Design review: a nanobody against a C-X-C motif chemokine

Target, a C-X-C motif chemokine from cartilaginous fish (Chondrichthyes): MDSKLTVTVLALLALYVASTRAASIGSAGGSLRCQCVKTMSEFINPKFMKNIEIVPSGPHCSNAEIIVTLKSTNRVCLDPQAPWVKRIINRVMNGANAEGH

Starting nanobody (VHH): QVQLQESGGGLVQPGGSLRLSCAASGFIFSIFPMSWVRQAPGEGREWVSYINSNGDETYYADSVKGRFTIARDNVKNTLYLLMDSLKSDDTAVYYCARYKQPDEPPDKDGNFAVWGQGTQVTVSS

The site combines the target's loop residues between Lys38 and Asn45, helical Phe48, and a mostly strand segment from Leu70 to Val76. The binder's CDR1 lies against target Met40, Leu70, Asn74 and Val76, CDR2 hydrogen-bonds to Ser72 and Asn74, and CDR3 reaches Glu42 through Asn45, Phe48, Leu70 and Ser72. Numbering is sequential along each chain, with no antibody scheme applied. All structures and outcomes here are computed predictions, and none comes from an assay. Each trial modifies the reference, the best design so far, which is initially the starting nanobody.

1. Ile31Thr changes a CDR1 residue that rests against target Met40, Leu70, Asn74 and Val76. The variant ranks far lower and is dropped. It cannot be placed reliably on the target, probably because the smaller, polar threonine suits this mostly nonpolar patch poorly.

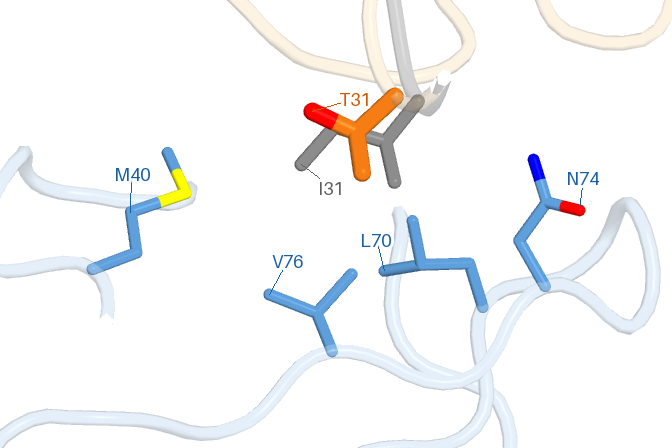
Ile31Thr, with the old side chain in gray, the new one in orange, and target Met40, Leu70, Asn74 and Val76 in blue. Only one of the repeated predictions is pictured each time, with dashes for its possible hydrogen bonds; the text goes by what most predictions agree on, which may be fewer bonds.

2. Pro102Trp + Glu104Phe alters CDR3, where the proline touches target Ile44 and Leu70 and the glutamate touches Phe48. The pair comes out far behind in the prediction. No dependable binding arrangement emerges. Tryptophan may be too large for the proline's place, though the two effects cannot be separated.

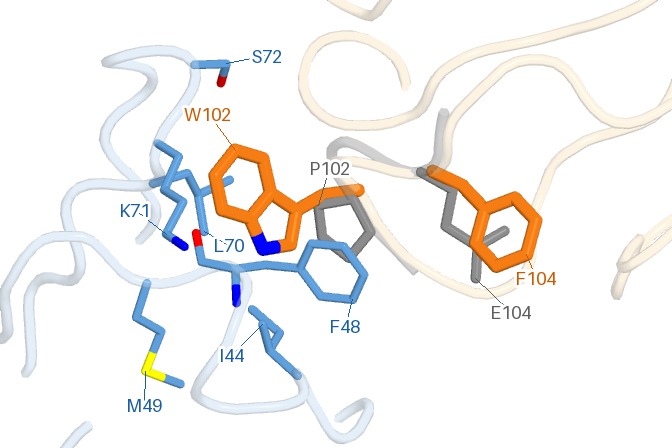
Pro102Trp + Glu104Phe laid onto the earlier design's pose, near target Ile44, Phe48 and Leu70.

3. Pro33Ala replaces a CDR1 residue with no lasting target contact. It ranks about level with the reference, which stays. Alanine makes no steady contact either, and binder Asp103 loses a hydrogen bond to the target's Ser72 backbone, apparently at little cost.

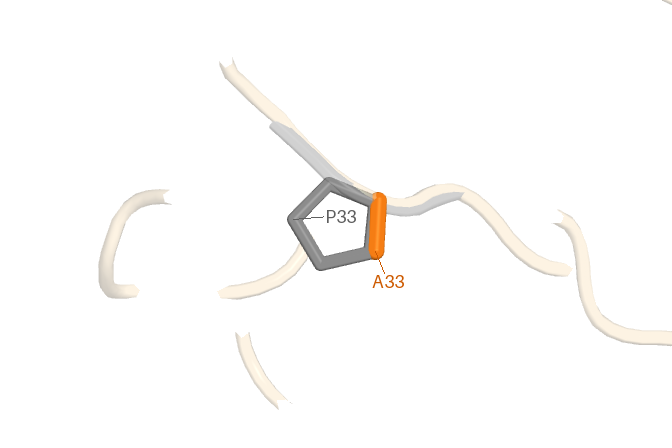
Pro33Ala, with no target residue close enough to draw.

4. Ser30Tyr changes a CDR1 residue whose backbone hydrogen-bonds to target Asn74. The design ranks far higher and becomes the reference. Tyrosine keeps that bond, lies against Asn74 and adds a hydrogen bond to the target's Arg75 backbone, while binder Ile31 loses contact with Asn74. The gain likely reflects a ring that covers the strand and carries a polar group along it.

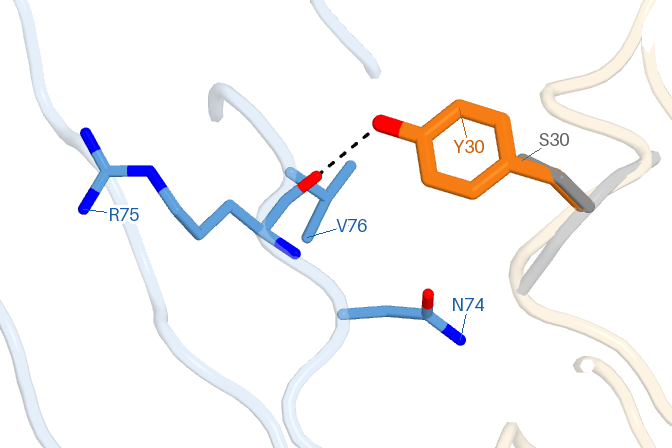
Ser30Tyr beside target Asn74, Arg75 and Val76.

5. Ile28Asp + Tyr30Arg replaces that tyrosine and a CDR1 isoleucine touching target Lys38, Met40 and Val76. The change is computed to be strongly unfavorable. Aspartate holds no steady contact, and arginine retains only the bond to the target's Arg75 backbone. Binder Ile31 trades target Met40 for Asn74, and binder Asn54 loses its bond to target Ser72. Lost packing across CDR1 is a plausible cause.

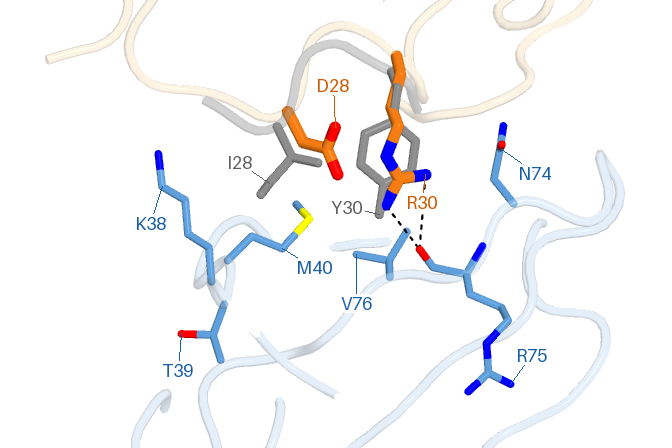
Ile28Asp + Tyr30Arg with target Lys38, Met40 and Asn74 through Val76.

6. Gln101Arg + Pro102Phe changes neighbors in CDR3. The glutamine hydrogen-bonds to the backbone of target Phe43 and Asn45 and touches Ile44, Asn45 and Phe48, while the proline meets Ile44 and Leu70. This variant ranks far lower. Its placement is uncertain, and either larger side chain could disturb a close fit.

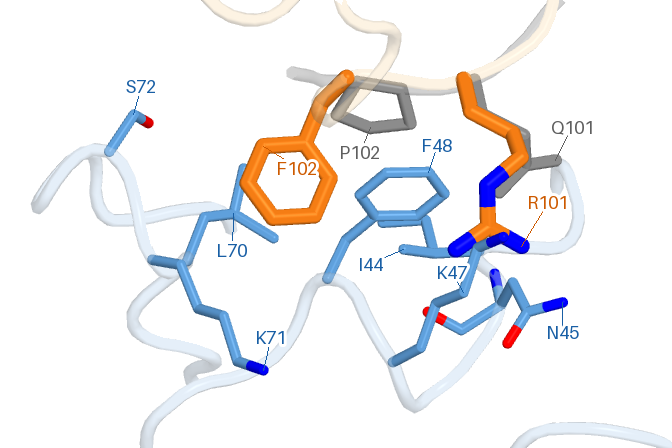
Gln101Arg + Pro102Phe laid onto the earlier design's pose, near target Ile44, Asn45, Phe48 and Leu70.

7. Ile28Phe + Pro33Ala + Glu104Asp replaces the isoleucine on target Lys38, Met40 and Val76, a proline without steady contact, and a glutamate now just grazing Phe48. The combination comes out ahead in the prediction, and all three substitutions carry forward. Phenylalanine keeps the isoleucine's contacts and adds target Thr39. Alanine and aspartate add nothing, and binder Asp103 loses its packing and backbone bond with target Ser72. Broader coverage by the ring is the likeliest explanation, but it is not tested alone.

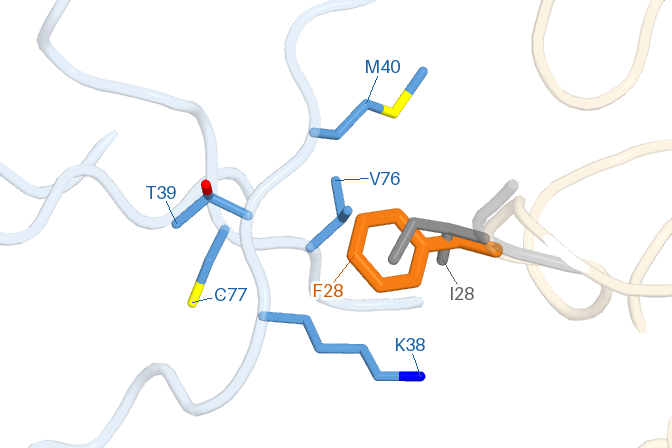
Ile28Phe among target Lys38, Thr39, Met40 and Val76.

8. Phe28Ser + Tyr30Arg + Asn111His replaces the phenylalanine on target Lys38 through Met40 and Val76, the tyrosine now lying against both Asn74 and Arg75, and a CDR3 asparagine without steady contact. The result ranks far lower. Serine only brushes target Val76, arginine keeps just the Arg75 backbone bond, and histidine finds no partner. Binder Phe32 also leaves target Met40. Removing both rings probably accounts for the drop.

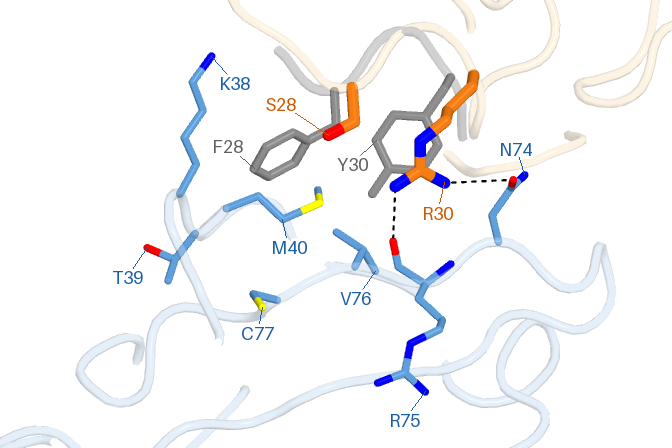
Phe28Ser + Tyr30Arg with target Lys38 through Met40 and Asn74 through Val76.

9. Phe28Asp + Tyr30Arg + Asp104Glu changes the same two aromatic residues, along with the aspartate skimming target Phe48. It comes out far behind in the prediction. Binder Asp28 has no stable contact, Arg30 keeps only its bond to target Arg75, and binder Phe32 again leaves target Met40. Position 104 still skims Phe48, so CDR1 is the likelier source of the loss.

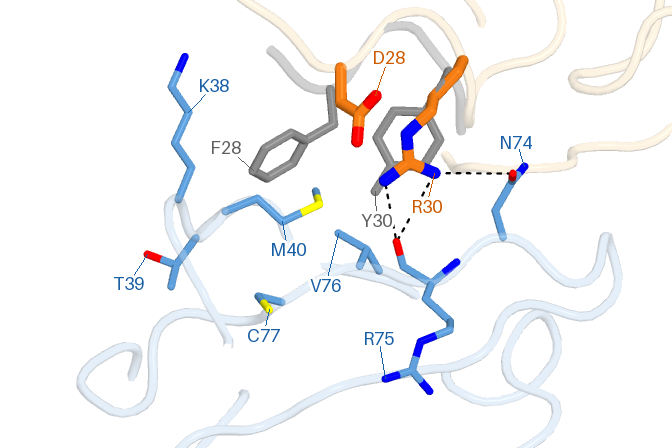
Phe28Asp + Tyr30Arg near target Lys38, Met40, Asn74, Arg75 and Val76.

10. Phe28Ser + Ile31Val + Glu57Asn alters two CDR1 residues that share target Met40 and Val76, plus a CDR2 glutamate with no regular contact. The set is computed to be strongly unfavorable. The modelled complex is too uncertain to give contacts, but shrinking both nonpolar side chains may leave their shared patch poorly covered.

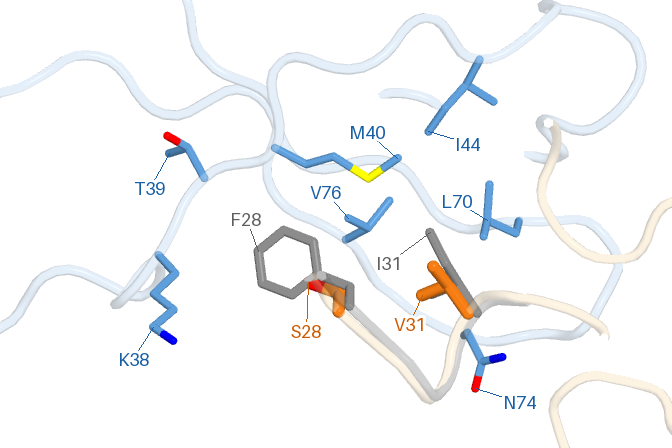
Phe28Ser + Ile31Val with target Lys38, Met40, Leu70 and Val76.

11. Tyr99Ala + Asp104Leu replaces a CDR3 tyrosine lacking steady contact and the aspartate at the edge of target Phe48. The pair ranks higher and enters the reference. Leucine settles against Phe48, which binder Pro102 now reaches too, while alanine makes no steady contact. A nonpolar side chain probably suits the target's ring better than a carboxylate, although the alanine could help indirectly through loop shape.

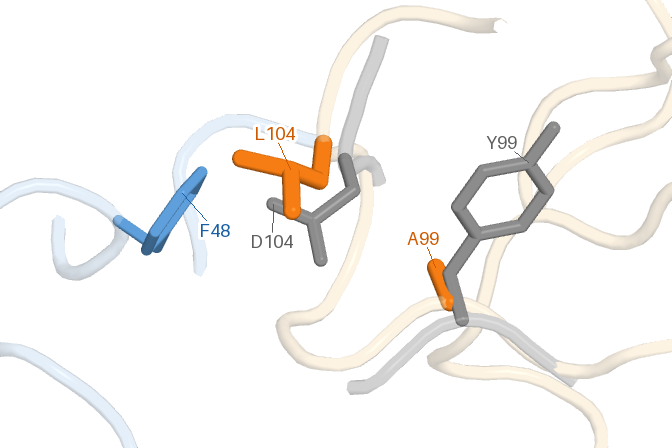
Tyr99Ala + Asp104Leu with target Phe48.

12. Phe28Ile + Tyr30Ser + Thr58Lys restores the starting residues facing target Lys38 through Met40 and Asn74 through Val76, and changes a CDR2 threonine without steady contact. The variant ranks far lower. Isoleucine touches only target Met40, serine keeps only its backbone bond to Asn74, and lysine finds no partner. Binder Ile31 regains target Asn74, which seemingly cannot make up for the missing rings.

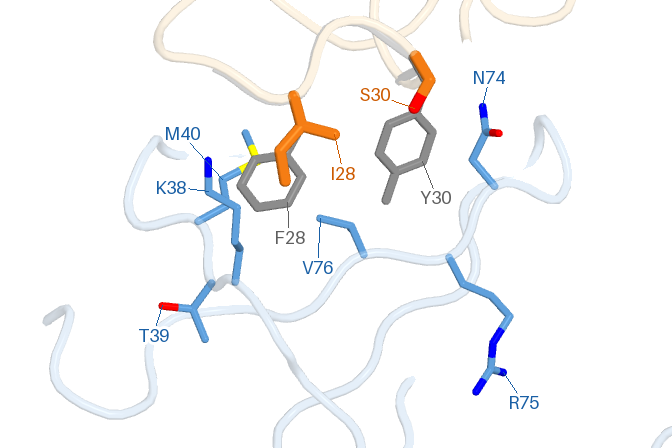
Phe28Ile + Tyr30Ser beside target Lys38 through Met40 and Asn74 through Val76.

13. Gln101Phe replaces the glutamine that bonds to the backbone of target Phe43 and Asn45 and lies against Ile44, Asn45 and Phe48. This substitution is computed to be strongly unfavorable. No reliable placement results. Despite the nonpolar neighbors, the position appears to need hydrogen bonds that a phenyl ring cannot supply, and bulk may also matter.

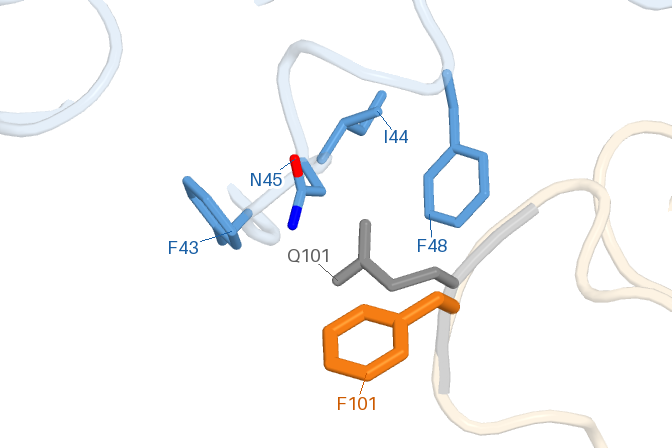
Gln101Phe with target Phe43, Ile44, Asn45 and Phe48.

14. Gln101Asn puts an amide one carbon shorter against the same target loop. It comes out far behind in the prediction. Asparagine keeps the target's Asn45 backbone bond and Phe48 contact, but loses the Phe43 bond and the packing against Ile44 and Asn45. Binder Asp103 gains a bond to target Ser72. Glutamine's reach therefore seems to matter along with its chemistry.

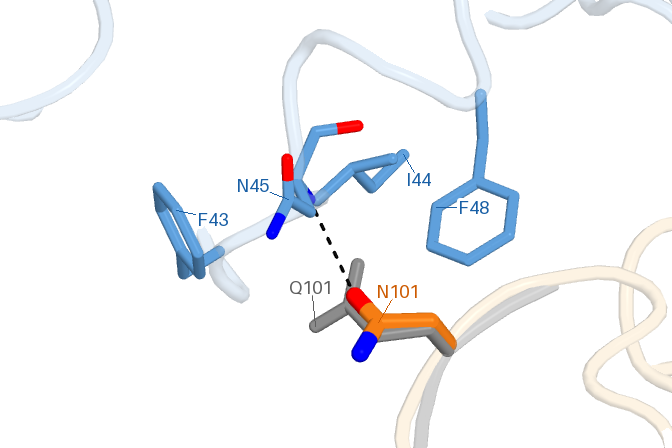
Gln101Asn beside target Phe43, Ile44, Asn45 and Phe48.

15. Phe28Glu + Tyr30Arg puts charged residues in place of the rings covering target Lys38 through Met40 and Asn74 through Val76. The design ranks lower. Glutamate only grazes target Lys38, Met40 and Val76, arginine retains the Arg75 backbone bond, and binder Phe32 loses target Met40. No salt bridge to Lys38 appears, so the charge likely offers little in return for the lost packing.

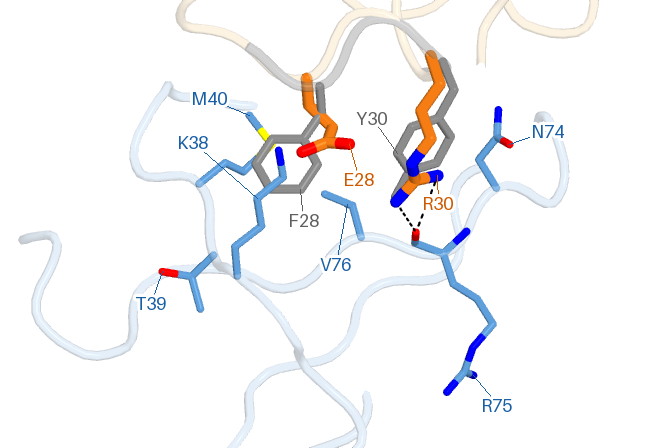
Phe28Glu + Tyr30Arg near target Lys38, Met40, Arg75 and Val76.

16. Tyr30Phe + Asn54Tyr changes the tyrosine on target Asn74 and Arg75 and a CDR2 asparagine bonded to Asn74 and the Ser72 backbone. Together they rank far lower. Phenylalanine still touches target Asn74 but loses both hydrogen bonds and the Arg75 contact. The new tyrosine keeps the asparagine's bonds, adds one to target Thr73 and leans on Asn74, while binder Pro102 loses target Phe48. The missing hydroxyl at position 30 may outweigh these gains, or the bulk at 54 may shift the binder.

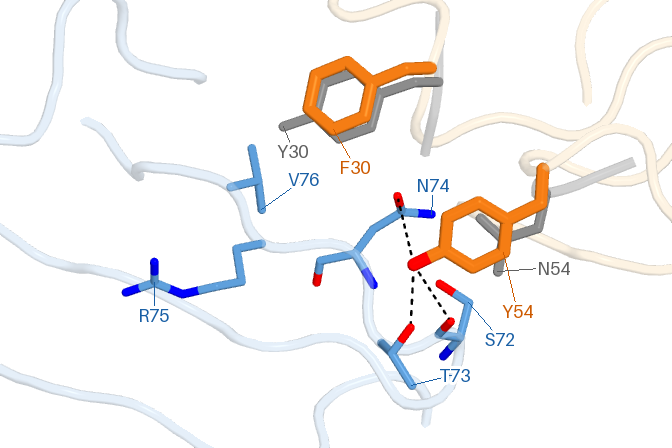
Tyr30Phe + Asn54Tyr along target Ser72 through Val76.

17. Pro102Glu replaces the proline nestled among target Ile44, Phe48 and Leu70. The change is computed to be strongly unfavorable. The binder has no well-defined position afterward. Burying a charge here is probably costly, and the loop may also miss proline's rigidity.

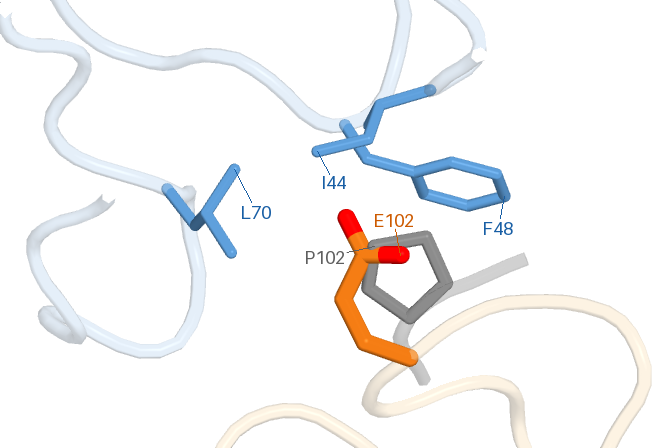
Pro102Glu with target Ile44, Phe48 and Leu70.

18. Phe28Tyr + Tyr30Ile + Leu104Ile changes the phenylalanine on the target's Met40 patch, the tyrosine on Asn74 and Arg75, and the leucine on Phe48. In the prediction, it comes out far behind. Binder Tyr28 keeps the packing and adds bonds to the backbone of target Lys38 and Cys77, and binder Ile104 still meets Phe48. Binder Ile30 retains only its backbone bond to target Asn74, making it the likeliest cause, though it is not isolated.

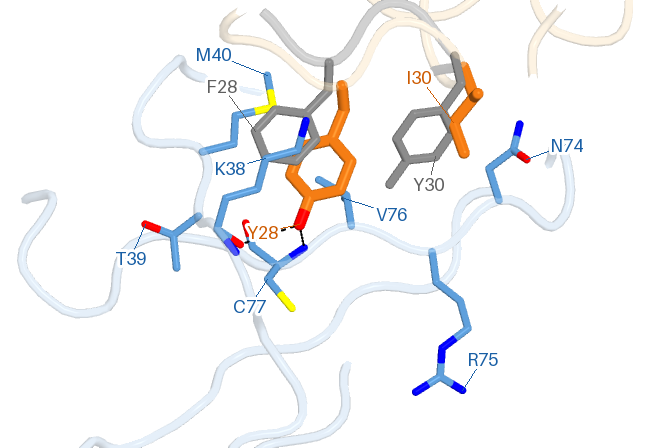
Phe28Tyr + Tyr30Ile with target Lys38, Met40, Asn74, Arg75 and Cys77.

19. Tyr30Arg + Ser53Thr + Asp103Ile replaces the tyrosine on target Asn74 and Arg75, a CDR2 serine bonded to Asn74, and an aspartate lightly touching Phe48 and Ser72. The variant ranks far lower, and the reference stays. Its placement is too doubtful for contacts to explain why. Every variant carrying binder Arg30 falls behind, but always with other substitutions present.

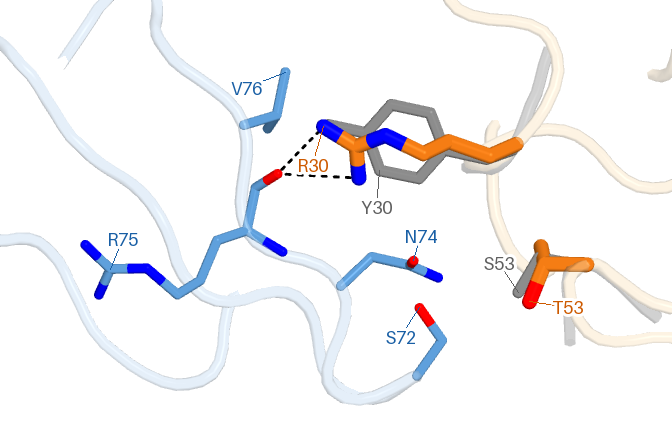
Tyr30Arg + Ser53Thr near target Ser72, Asn74, Arg75 and Val76.

The best design is the reference from trial 11, carrying Ile28Phe + Ser30Tyr + Pro33Ala + Tyr99Ala + Glu104Leu. It ranks far higher than the starting nanobody, and its interface is predicted with confidence.

Final sequence: QVQLQESGGGLVQPGGSLRLSCAASGFFFYIFAMSWVRQAPGEGREWVSYINSNGDETYYADSVKGRFTIARDNVKNTLYLLMDSLKSDDTAVYYCARAKQPDLPPDKDGNFAVWGQGTQVTVSS

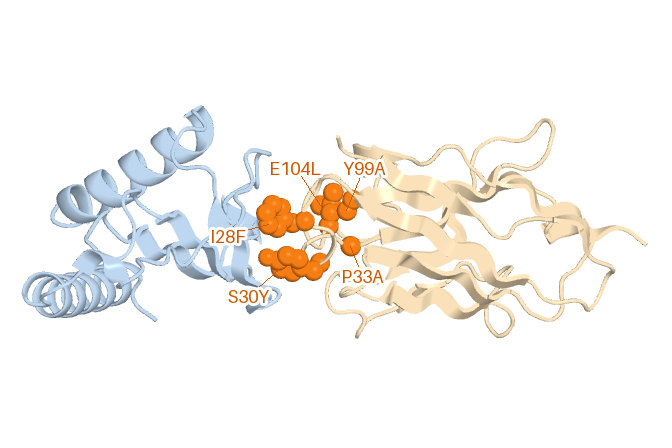
The whole final complex, with the target in pale blue, the binder in pale orange, and side chains that differ from the start as orange spheres.

The predictions favor a binder that covers the target's nonpolar patches and hydrogen-bonds to the backbone beside them. In CDR1, the clearest preference is tyrosine at 30, lying along target Asn74 and Arg75. Isoleucine at 31 suits target Met40, Leu70 and Val76. Phenylalanine at 28 spans target Lys38 through Met40 and Val76, although its support comes only from combined substitutions.

In CDR3, the predictions favor glutamine at 101, long enough to reach the backbone of both target Phe43 and Asn45, and compact, nonpolar proline at 102. Leucine at 104 probably helps against target Phe48. Binder Ser53 and Asn54 supply hydrogen bonds around target Ser72 and Asn74, but neither is varied alone. Binder Phe32 on target Met40 and the salt bridge from binder Arg98 to target Glu42 complete the modelled interface and are never substituted.

The predictions disfavor small or charged residues at binder position 28, replacing the tyrosine at 30, threonine at 31, a shorter or bulkier residue at 101, and charge or probably bulk at 102. Variants that add hydrogen bonds elsewhere while giving up binder Tyr30 still rank far lower.